# Shaping a nanobody for a charged helical surface

How does a protein grip a surface that water already solvates well? The helices at this site on a mycobacterial ESX-1 secretion-associated protein display arginines, aspartates and amides, with nonpolar side chains scattered among them. Covering polar groups costs hydration, and a binder has to repay that cost through matching shape and chemistry.

The target sequence: MSADAFLNAMDDLFGAARQHGVSHSDTVRGMTPPPAPANWQSRAAEHLQERTQSLSRTNAAFAAEDDRVRSRVDAVSAAVNQGKTQMTSIKTDYRINRARLASVPNDPEVAARIAQLDRVRMQDGANTVQHTQSNLSAAMR

The starting nanobody: QVQLVESGGALVQPGGSLRLSCAASGFFVNIFDVRWYRQAPGKEREWVAGMKRMTGETSYEDSVKGRFTISRDDARNTVYLQMNSLKPEDTAVYYCNVLDVFEYWGQGTQVTVSS

The two are predicted to dock like this:
Amino acid sequence: MSADAFLNAMDDLFGAARQHGVSHSDTVRGMTPPPAPANWQSRAAEHLQERTQSLSRTNAAFAAEDDRVRSRVDAVSAAVNQGKTQMTSIKTDYRINRARLASVPNDPEVAARIAQLDRVRMQDGANTVQHTQSNLSAAMR
Amino acid sequence: QVQLVESGGALVQPGGSLRLSCAASGFFVNIFDVRWYRQAPGKEREWVAGMKRMTGETSYEDSVKGRFTISRDDARNTVYLQMNSLKPEDTAVYYCNVLDVFEYWGQGTQVTVSS
Repeated sequence: MSADAFLNAMDDLFGAARQHGVSHSDTVRGMTPPPAPANWQSRAAEHLQERTQSLSRTNAAFAAEDDRVRSRVDAVSAAVNQGKTQMTSIKTDYRINRARLASVPNDPEVAARIAQLDRVRMQDGANTVQHTQSNLSAAMR
Repeated sequence: QVQLVESGGALVQPGGSLRLSCAASGFFVNIFDVRWYRQAPGKEREWVAGMKRMTGETSYEDSVKGRFTISRDDARNTVYLQMNSLKPEDTAVYYCNVLDVFEYWGQGTQVTVSS
């Protein structure tokens, strides 16, 4: 497998950064229950306040859980985006320098430099994948 | 063209702070191991701090630990050295270096710590 093919295969593991939908927790937080009317002094008013407080606690619980899920998704997305940025830099640098070196034909020192470039950039690609996997594992805990 | 340009060196009083910058062009700093060196008059160039390209893991020479912080801004393609609690023995020309398949050095920036 050529270094170019290997780097493309590593980059393909990142794909496009995952897209996050609109946070449901932000929508739920915007739904603030109205206060009970000040002049409503009956058992019905007490019951309404109890139901309002229960709904408020339930909405808060949903928002808190949604926030926890969003935080984990954001951490996963950040890890993938960092890895993709590094892969883009690796592939760009490799392509430019490989072409630059390849423009000098029949020079054993240049051939050795190309082999070194191939080896180092392939290792960089593999290390980027490994580092990203480590970051994903940390984010998933 | 590949180039490293250090800046931010100055004359400061003991206990002062400086931030050195190393702006890179023609390559991406995030895929090279980045290092800062310094050379005092009449002395050999010595390693000060480094940052690993994949992990961003930092390391420091013992005499600067806790005082110096290396960092990187990939969007600006720039490496920084934040120097706090400066001492007269920190007086030197500071060099940015990257080493990998290719090695590049900057021309250096003078830091002088004196009353």

Numbering runs sequentially along each chain rather than by an antibody scheme. All structures and outcomes here are computed, so experiments might tell a different story. We compare each candidate with the reference, the best design so far, which stays in place until a candidate improves on it.

## 1. N30T, F32I, M54H and F102L

We begin with N30T and F32I in the binder's CDR1 loop, M54H in CDR2 and F102L in CDR3, a combination the calculation strongly disfavors. In the reference, binder N30 hydrogen-bonds to target S89, binder M54 rests against target D124, and binder F102 meets target N97 and R113. The candidate cannot be placed reliably, so its contacts are unknown.

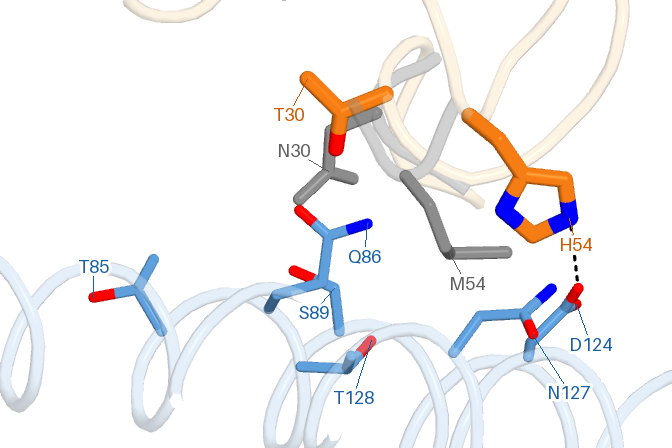
M54H and N30T near target Q86, S89 and D124, with old side chains gray, new ones orange and target residues blue. Throughout, dashed lines are the polar contacts of just the one model drawn; the text follows the consensus of the predictions, so the two can differ.

## 2. V101F

With V101F in CDR3, the modelled interaction gets weaker. The valine nestles among target R113, Q116, L117 and V120, with a backbone hydrogen bond to R113. Phenylalanine may be too bulky here, though its placement is uncertain.

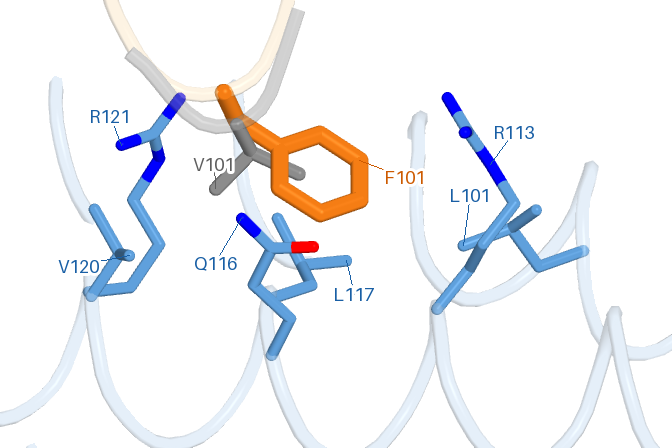
V101F with target R113, Q116, L117 and V120.

## 3. N30V

N30V leaves the modelled interaction about the same, and we keep asparagine. Valine gives up the hydrogen bond to target S89 and only grazes Q86 and S89. Perhaps that bond gains little over bonding to water.

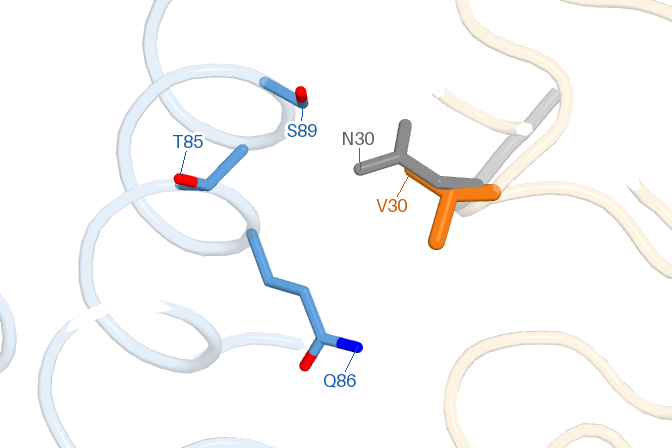
N30V beside target T85, Q86 and S89.

## 4. F32L, R53Q, T55L and D100F

Together, F32L, R53Q, T55L and D100F are disfavored by the calculation. Binder F32 and T55 make only glancing contact in the reference, but binder R53 and D100 form salt bridges with target D124 and R121, respectively. Removing those charges plausibly hurts, but we have no dependable structure and cannot separate the substitutions.

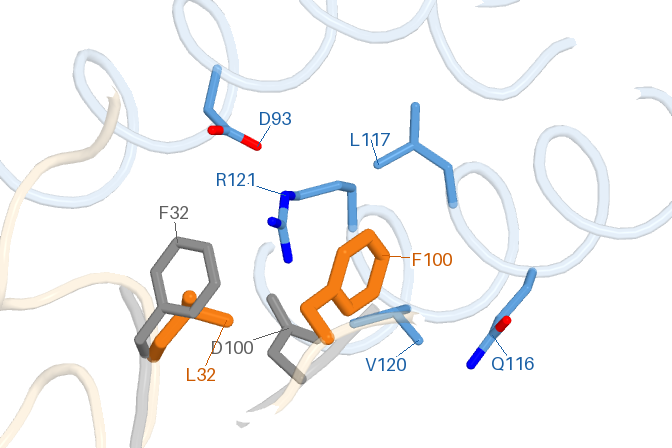
D100F and F32L, overlaid on the reference pose, near target D93, V120 and R121.

## 5. R53K

R53K in CDR2 makes the modelled interaction stronger, and this candidate becomes the reference. Lysine keeps the salt bridge to target D124, although it also sits near the like charge of target R121. Its compact charged group may fit better than arginine's broad one, but its contacts alone do not explain the gain.

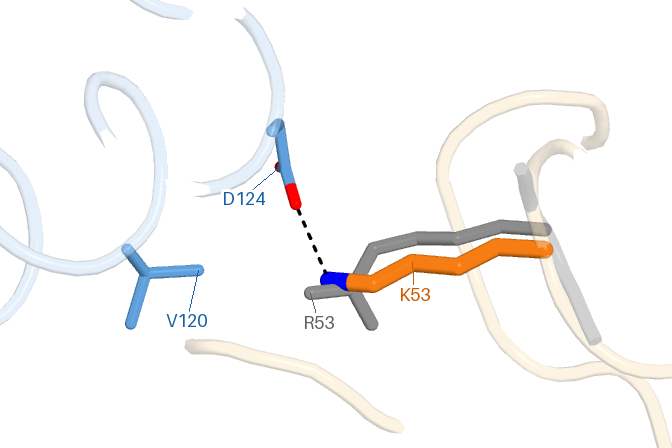
R53K with target V120 and D124.

## 6. I31Y

Next comes I31Y in CDR1, and the modelled interaction gets much weaker. Isoleucine lies against target S89, I90 and D93, along one helix. The tyrosine candidate finds no convincing placement, possibly because this spot needs a compact nonpolar shape.

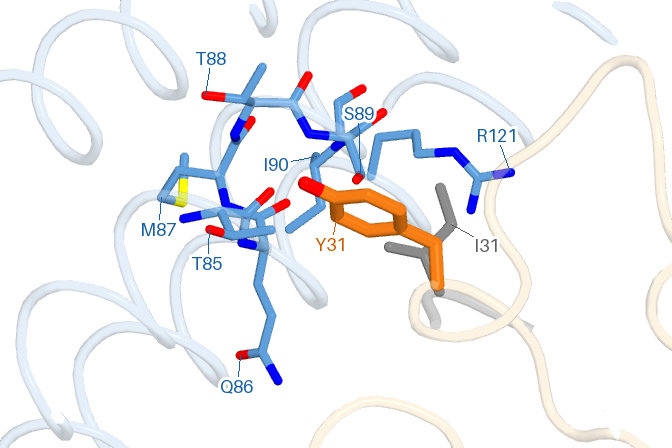
I31Y, overlaid on the reference pose, near target Q86, S89 and I90.

## 7. D100M

D100M in CDR3 is strongly disfavored by the calculation. Aspartate pairs with target R121, despite the nearby negative charge of target D124. Methionine would remove both attraction and repulsion. Its contacts are unresolved, but the outcome suggests that the attraction matters more.

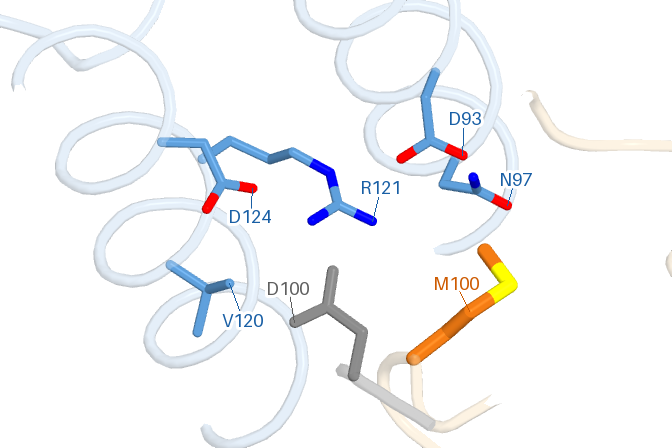
D100M, overlaid on the reference pose, near target R121 and D124.

## 8. F28L, N30H, V101T and F102Y

When F28L, N30H, V101T and F102Y arrive together, the modelled interaction gets far weaker. Binder F28 normally covers target S89 and T92, while binder V101 contacts target Q116, L117 and V120. Threonine would bring a hydroxyl to that largely nonpolar patch, one possible cost among several in a complex whose geometry remains uncertain.

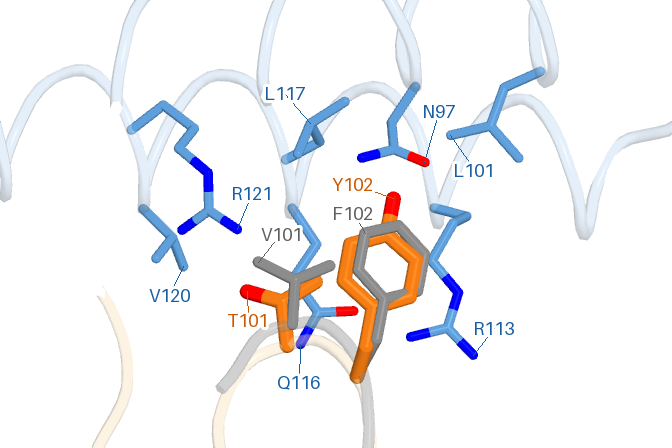
V101T and F102Y, overlaid on the reference pose, near target N97, R113, L117 and V120.

## 9. I31Q

With I31Q, the modelled interaction gets much weaker. No trustworthy arrangement replaces isoleucine's contacts with target S89, I90 and D93. Flexible, polar glutamine and bulky tyrosine both fare badly, supporting the inference that a compact hydrocarbon suits this position.

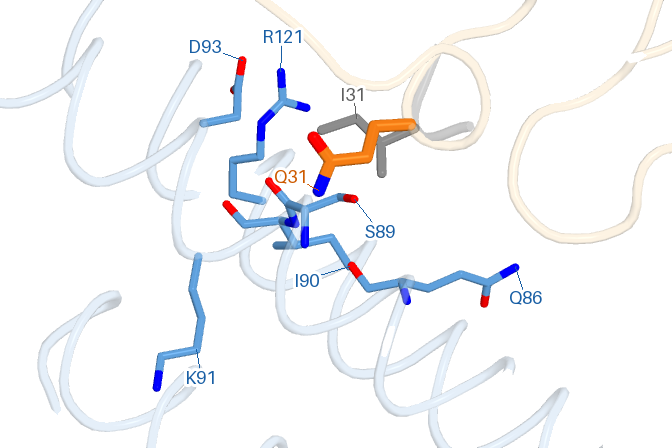
I31Q, overlaid on the reference pose, near target S89, I90 and D93.

## 10. N30S, F32Y, V101A and F102R

This candidate carries N30S, F32Y, V101A and F102R, and the calculation disfavors it heavily. Alanine would offer less surface to target L117 and V120, and arginine would put a positive charge where binder F102 meets target N97. Without a reliable pose, both explanations remain conjecture.

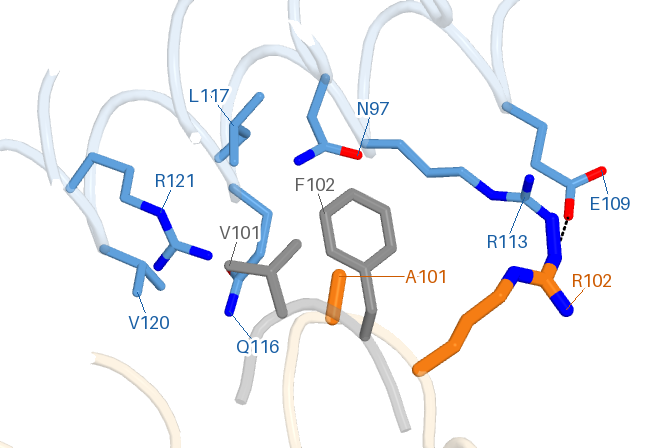
V101A and F102R with target N97, R113, L117 and V120.

## 11. M54L

M54L is favored by the calculation and joins R53K in the reference. Leucine retains methionine's backbone hydrogen bond with target Q86 and its contacts with Q86 and D124, while losing I90. Nearby, binder K53 now presses against target D124, and binder T55 against target H131. The branched side chain may help seat CDR2 as a whole.

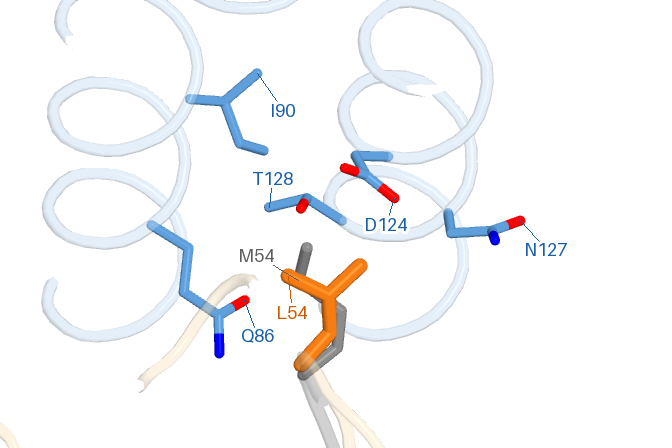
M54L among target Q86, I90 and D124.

## 12. L54R, D100K, V101L and F102S

Combine L54R, D100K, V101L and F102S, and the modelled interaction gets far weaker. Lysine replaces the acidic partner of target R121 with a like charge, and serine removes the ring that meets target N97. Charge reversal is a reasonable suspect, but it is not isolated, and no clear binding arrangement emerges.

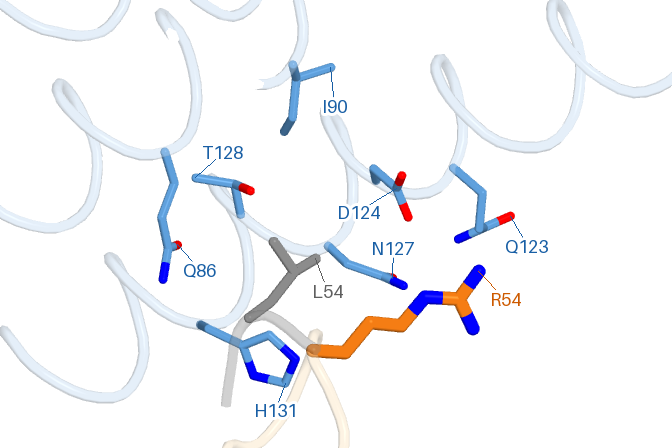
L54R, overlaid on the reference pose, near target Q86, D124 and N127.

## 13. F28K

F28K in CDR1 makes the modelled interaction weaker. Phenylalanine lies across target S89 and T92, whereas lysine keeps only S89. The cost could come from the lost contact or from the added charge.

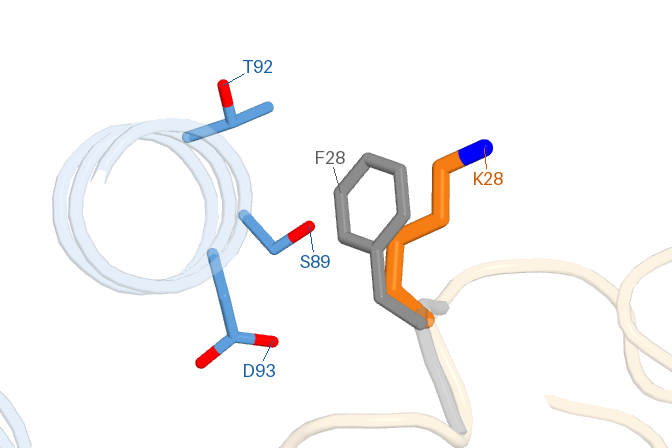
F28K beside target S89, T92 and D93.

## 14. F28N, V29I, L99G and E103D

With F28N and V29I in CDR1 and L99G and E103D in CDR3, the modelled interaction gets stronger, and all four enter the reference. Binder N28 merely brushes target S89, so a ring is dispensable in this setting. The other three positions make no consistent target contact before or after.

Look instead at the rest of the interface. Binder N30 gains a backbone hydrogen bond with target Q86, while binder L54 loses its own and reaches target N127 and T128. Binder K53 no longer sits close to target R121, and keeps its salt bridge to D124 while losing the packing there. The loops may have settled differently, but no single substitution can take the credit.

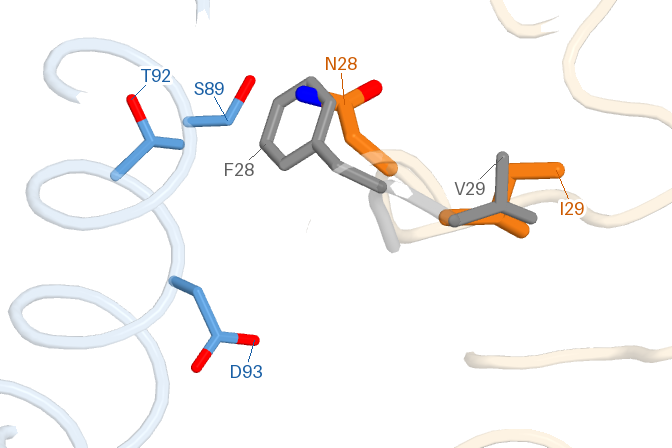
F28N and V29I with target S89, T92 and D93.

## 15. L54R

On its own, L54R is strongly disfavored by the calculation. Leucine fits against target Q86, N127, T128 and H131. Arginine trades that packing for a salt bridge to target D124, already the partner of binder K53. Binder N30 also loses its bond to target Q86, while binder Y104 gains a hydrogen bond to target N97. The new polar contacts apparently cannot repay what is lost.

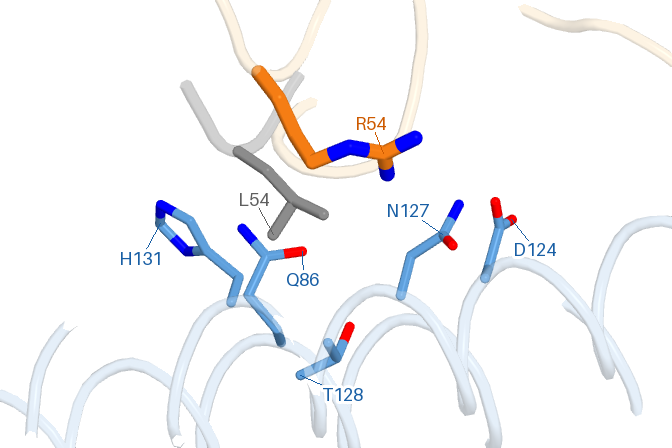
L54R among target Q86, D124, N127, T128 and H131.

## 16. N30D, I31P, L54I and V101G

N30D, I31P, L54I and V101G together make the modelled interaction much weaker. Proline could distort CDR1 where it meets target S89, I90 and D93, and glycine removes the side chain facing target L117 and V120. The candidate's placement is too uncertain to test either idea.

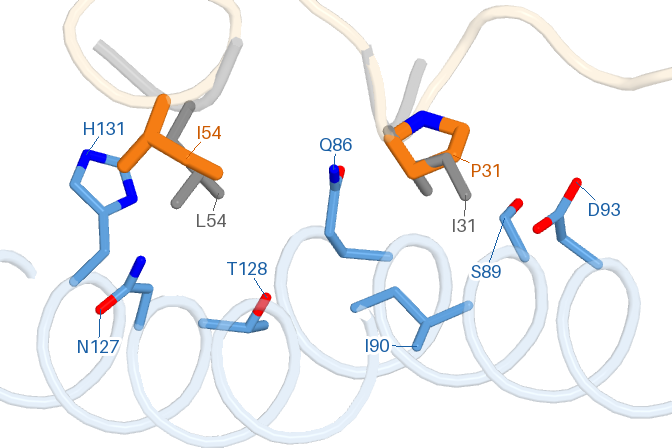
L54I and I31P, overlaid on the reference pose, near target S89, I90, N127 and T128.

## 17. F32N

For F32N in CDR1, the modelled interaction gets far weaker. In the current reference, the ring leans on target R121, while asparagine only skims R121 and D93. Binder N30 loses its hydrogen bonds to target Q86 and S89, binder L54 loses target N127, and binder K53 again approaches target R121. Aromatic rings often sit well against arginine, and this one may also steady the surrounding loops.

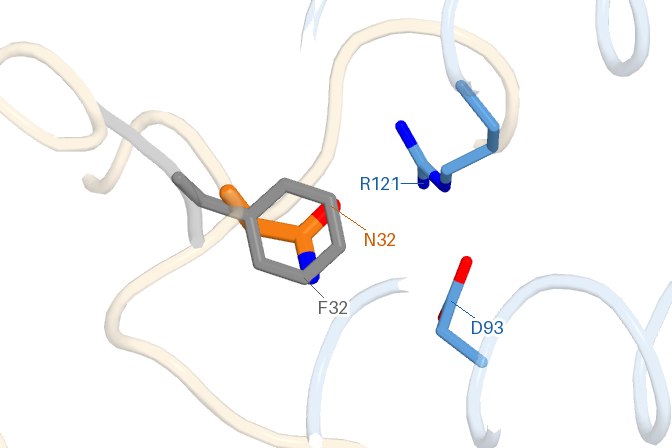
F32N with target D93 and R121.

## 18. I31S, F32Q, L54Q and F102I

The set I31S, F32Q, L54Q and F102I is heavily disfavored by the calculation. The first three turn nonpolar interface residues polar, and F102I removes a ring lying against target N97, L101 and R113. Lost packing is a plausible cause, although the new contacts cannot be assigned.

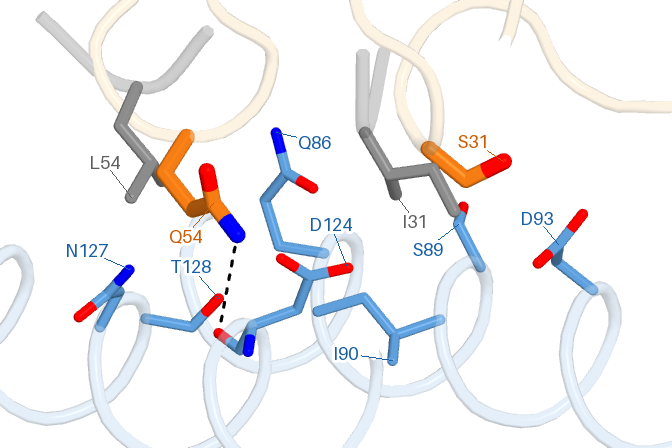
L54Q and I31S with target Q86, S89, I90 and N127.

## What this target wants from a binder

The best design is candidate 14, carrying F28N, V29I, R53K, M54L, L99G and E103D. Its modelled interaction is far stronger than the starting nanobody's, and its interface is predicted with confidence.

Its sequence: QVQLVESGGALVQPGGSLRLSCAASGFNINIFDVRWYRQAPGKEREWVAGMKKLTGETSYEDSVKGRFTISRDDARNTVYLQMNSLKPEDTAVYYCNVGDVFDYWGQGTQVTVSS

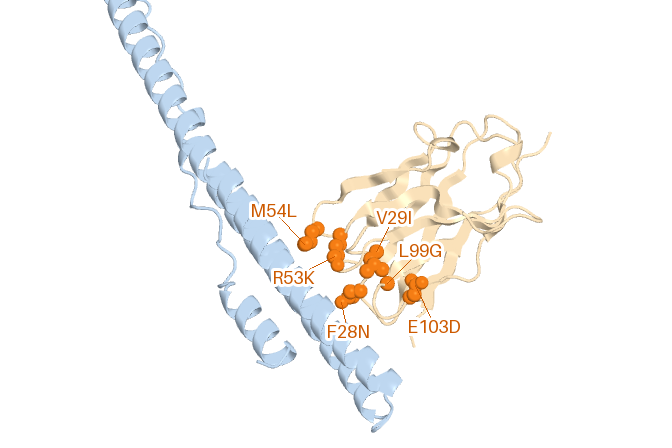
The final complex, with the target pale blue, the binder pale orange and side chains that differ from the start as orange spheres.

The predictions favor complementary charges surrounded by well-fitted nonpolar side chains. Binder D100 pairs with target R121, and binder position 53 pairs with target D124, with lysine preferred to arginine. Branched hydrocarbons supply much of the packing: binder I31 against target S89, I90 and D93, binder L54 against target Q86, N127, T128 and H131, and binder V101 against target Q116, L117 and V120.

The calculation also prefers phenylalanine to asparagine at binder position 32, beside target R121. Binder F102 covers target N97, L101 and R113, though it is never changed alone. Binder N30 supplies hydrogen bonds, yet valine is tolerated there in the starting design.

The predictions argue against removing the charge at binder position 100, placing tyrosine or glutamine at 31, enlarging 101 to an aromatic ring, or adding a positive charge at 28 or 54. Even on this polar surface, a new salt bridge is not predicted to pay for itself when it displaces good packing.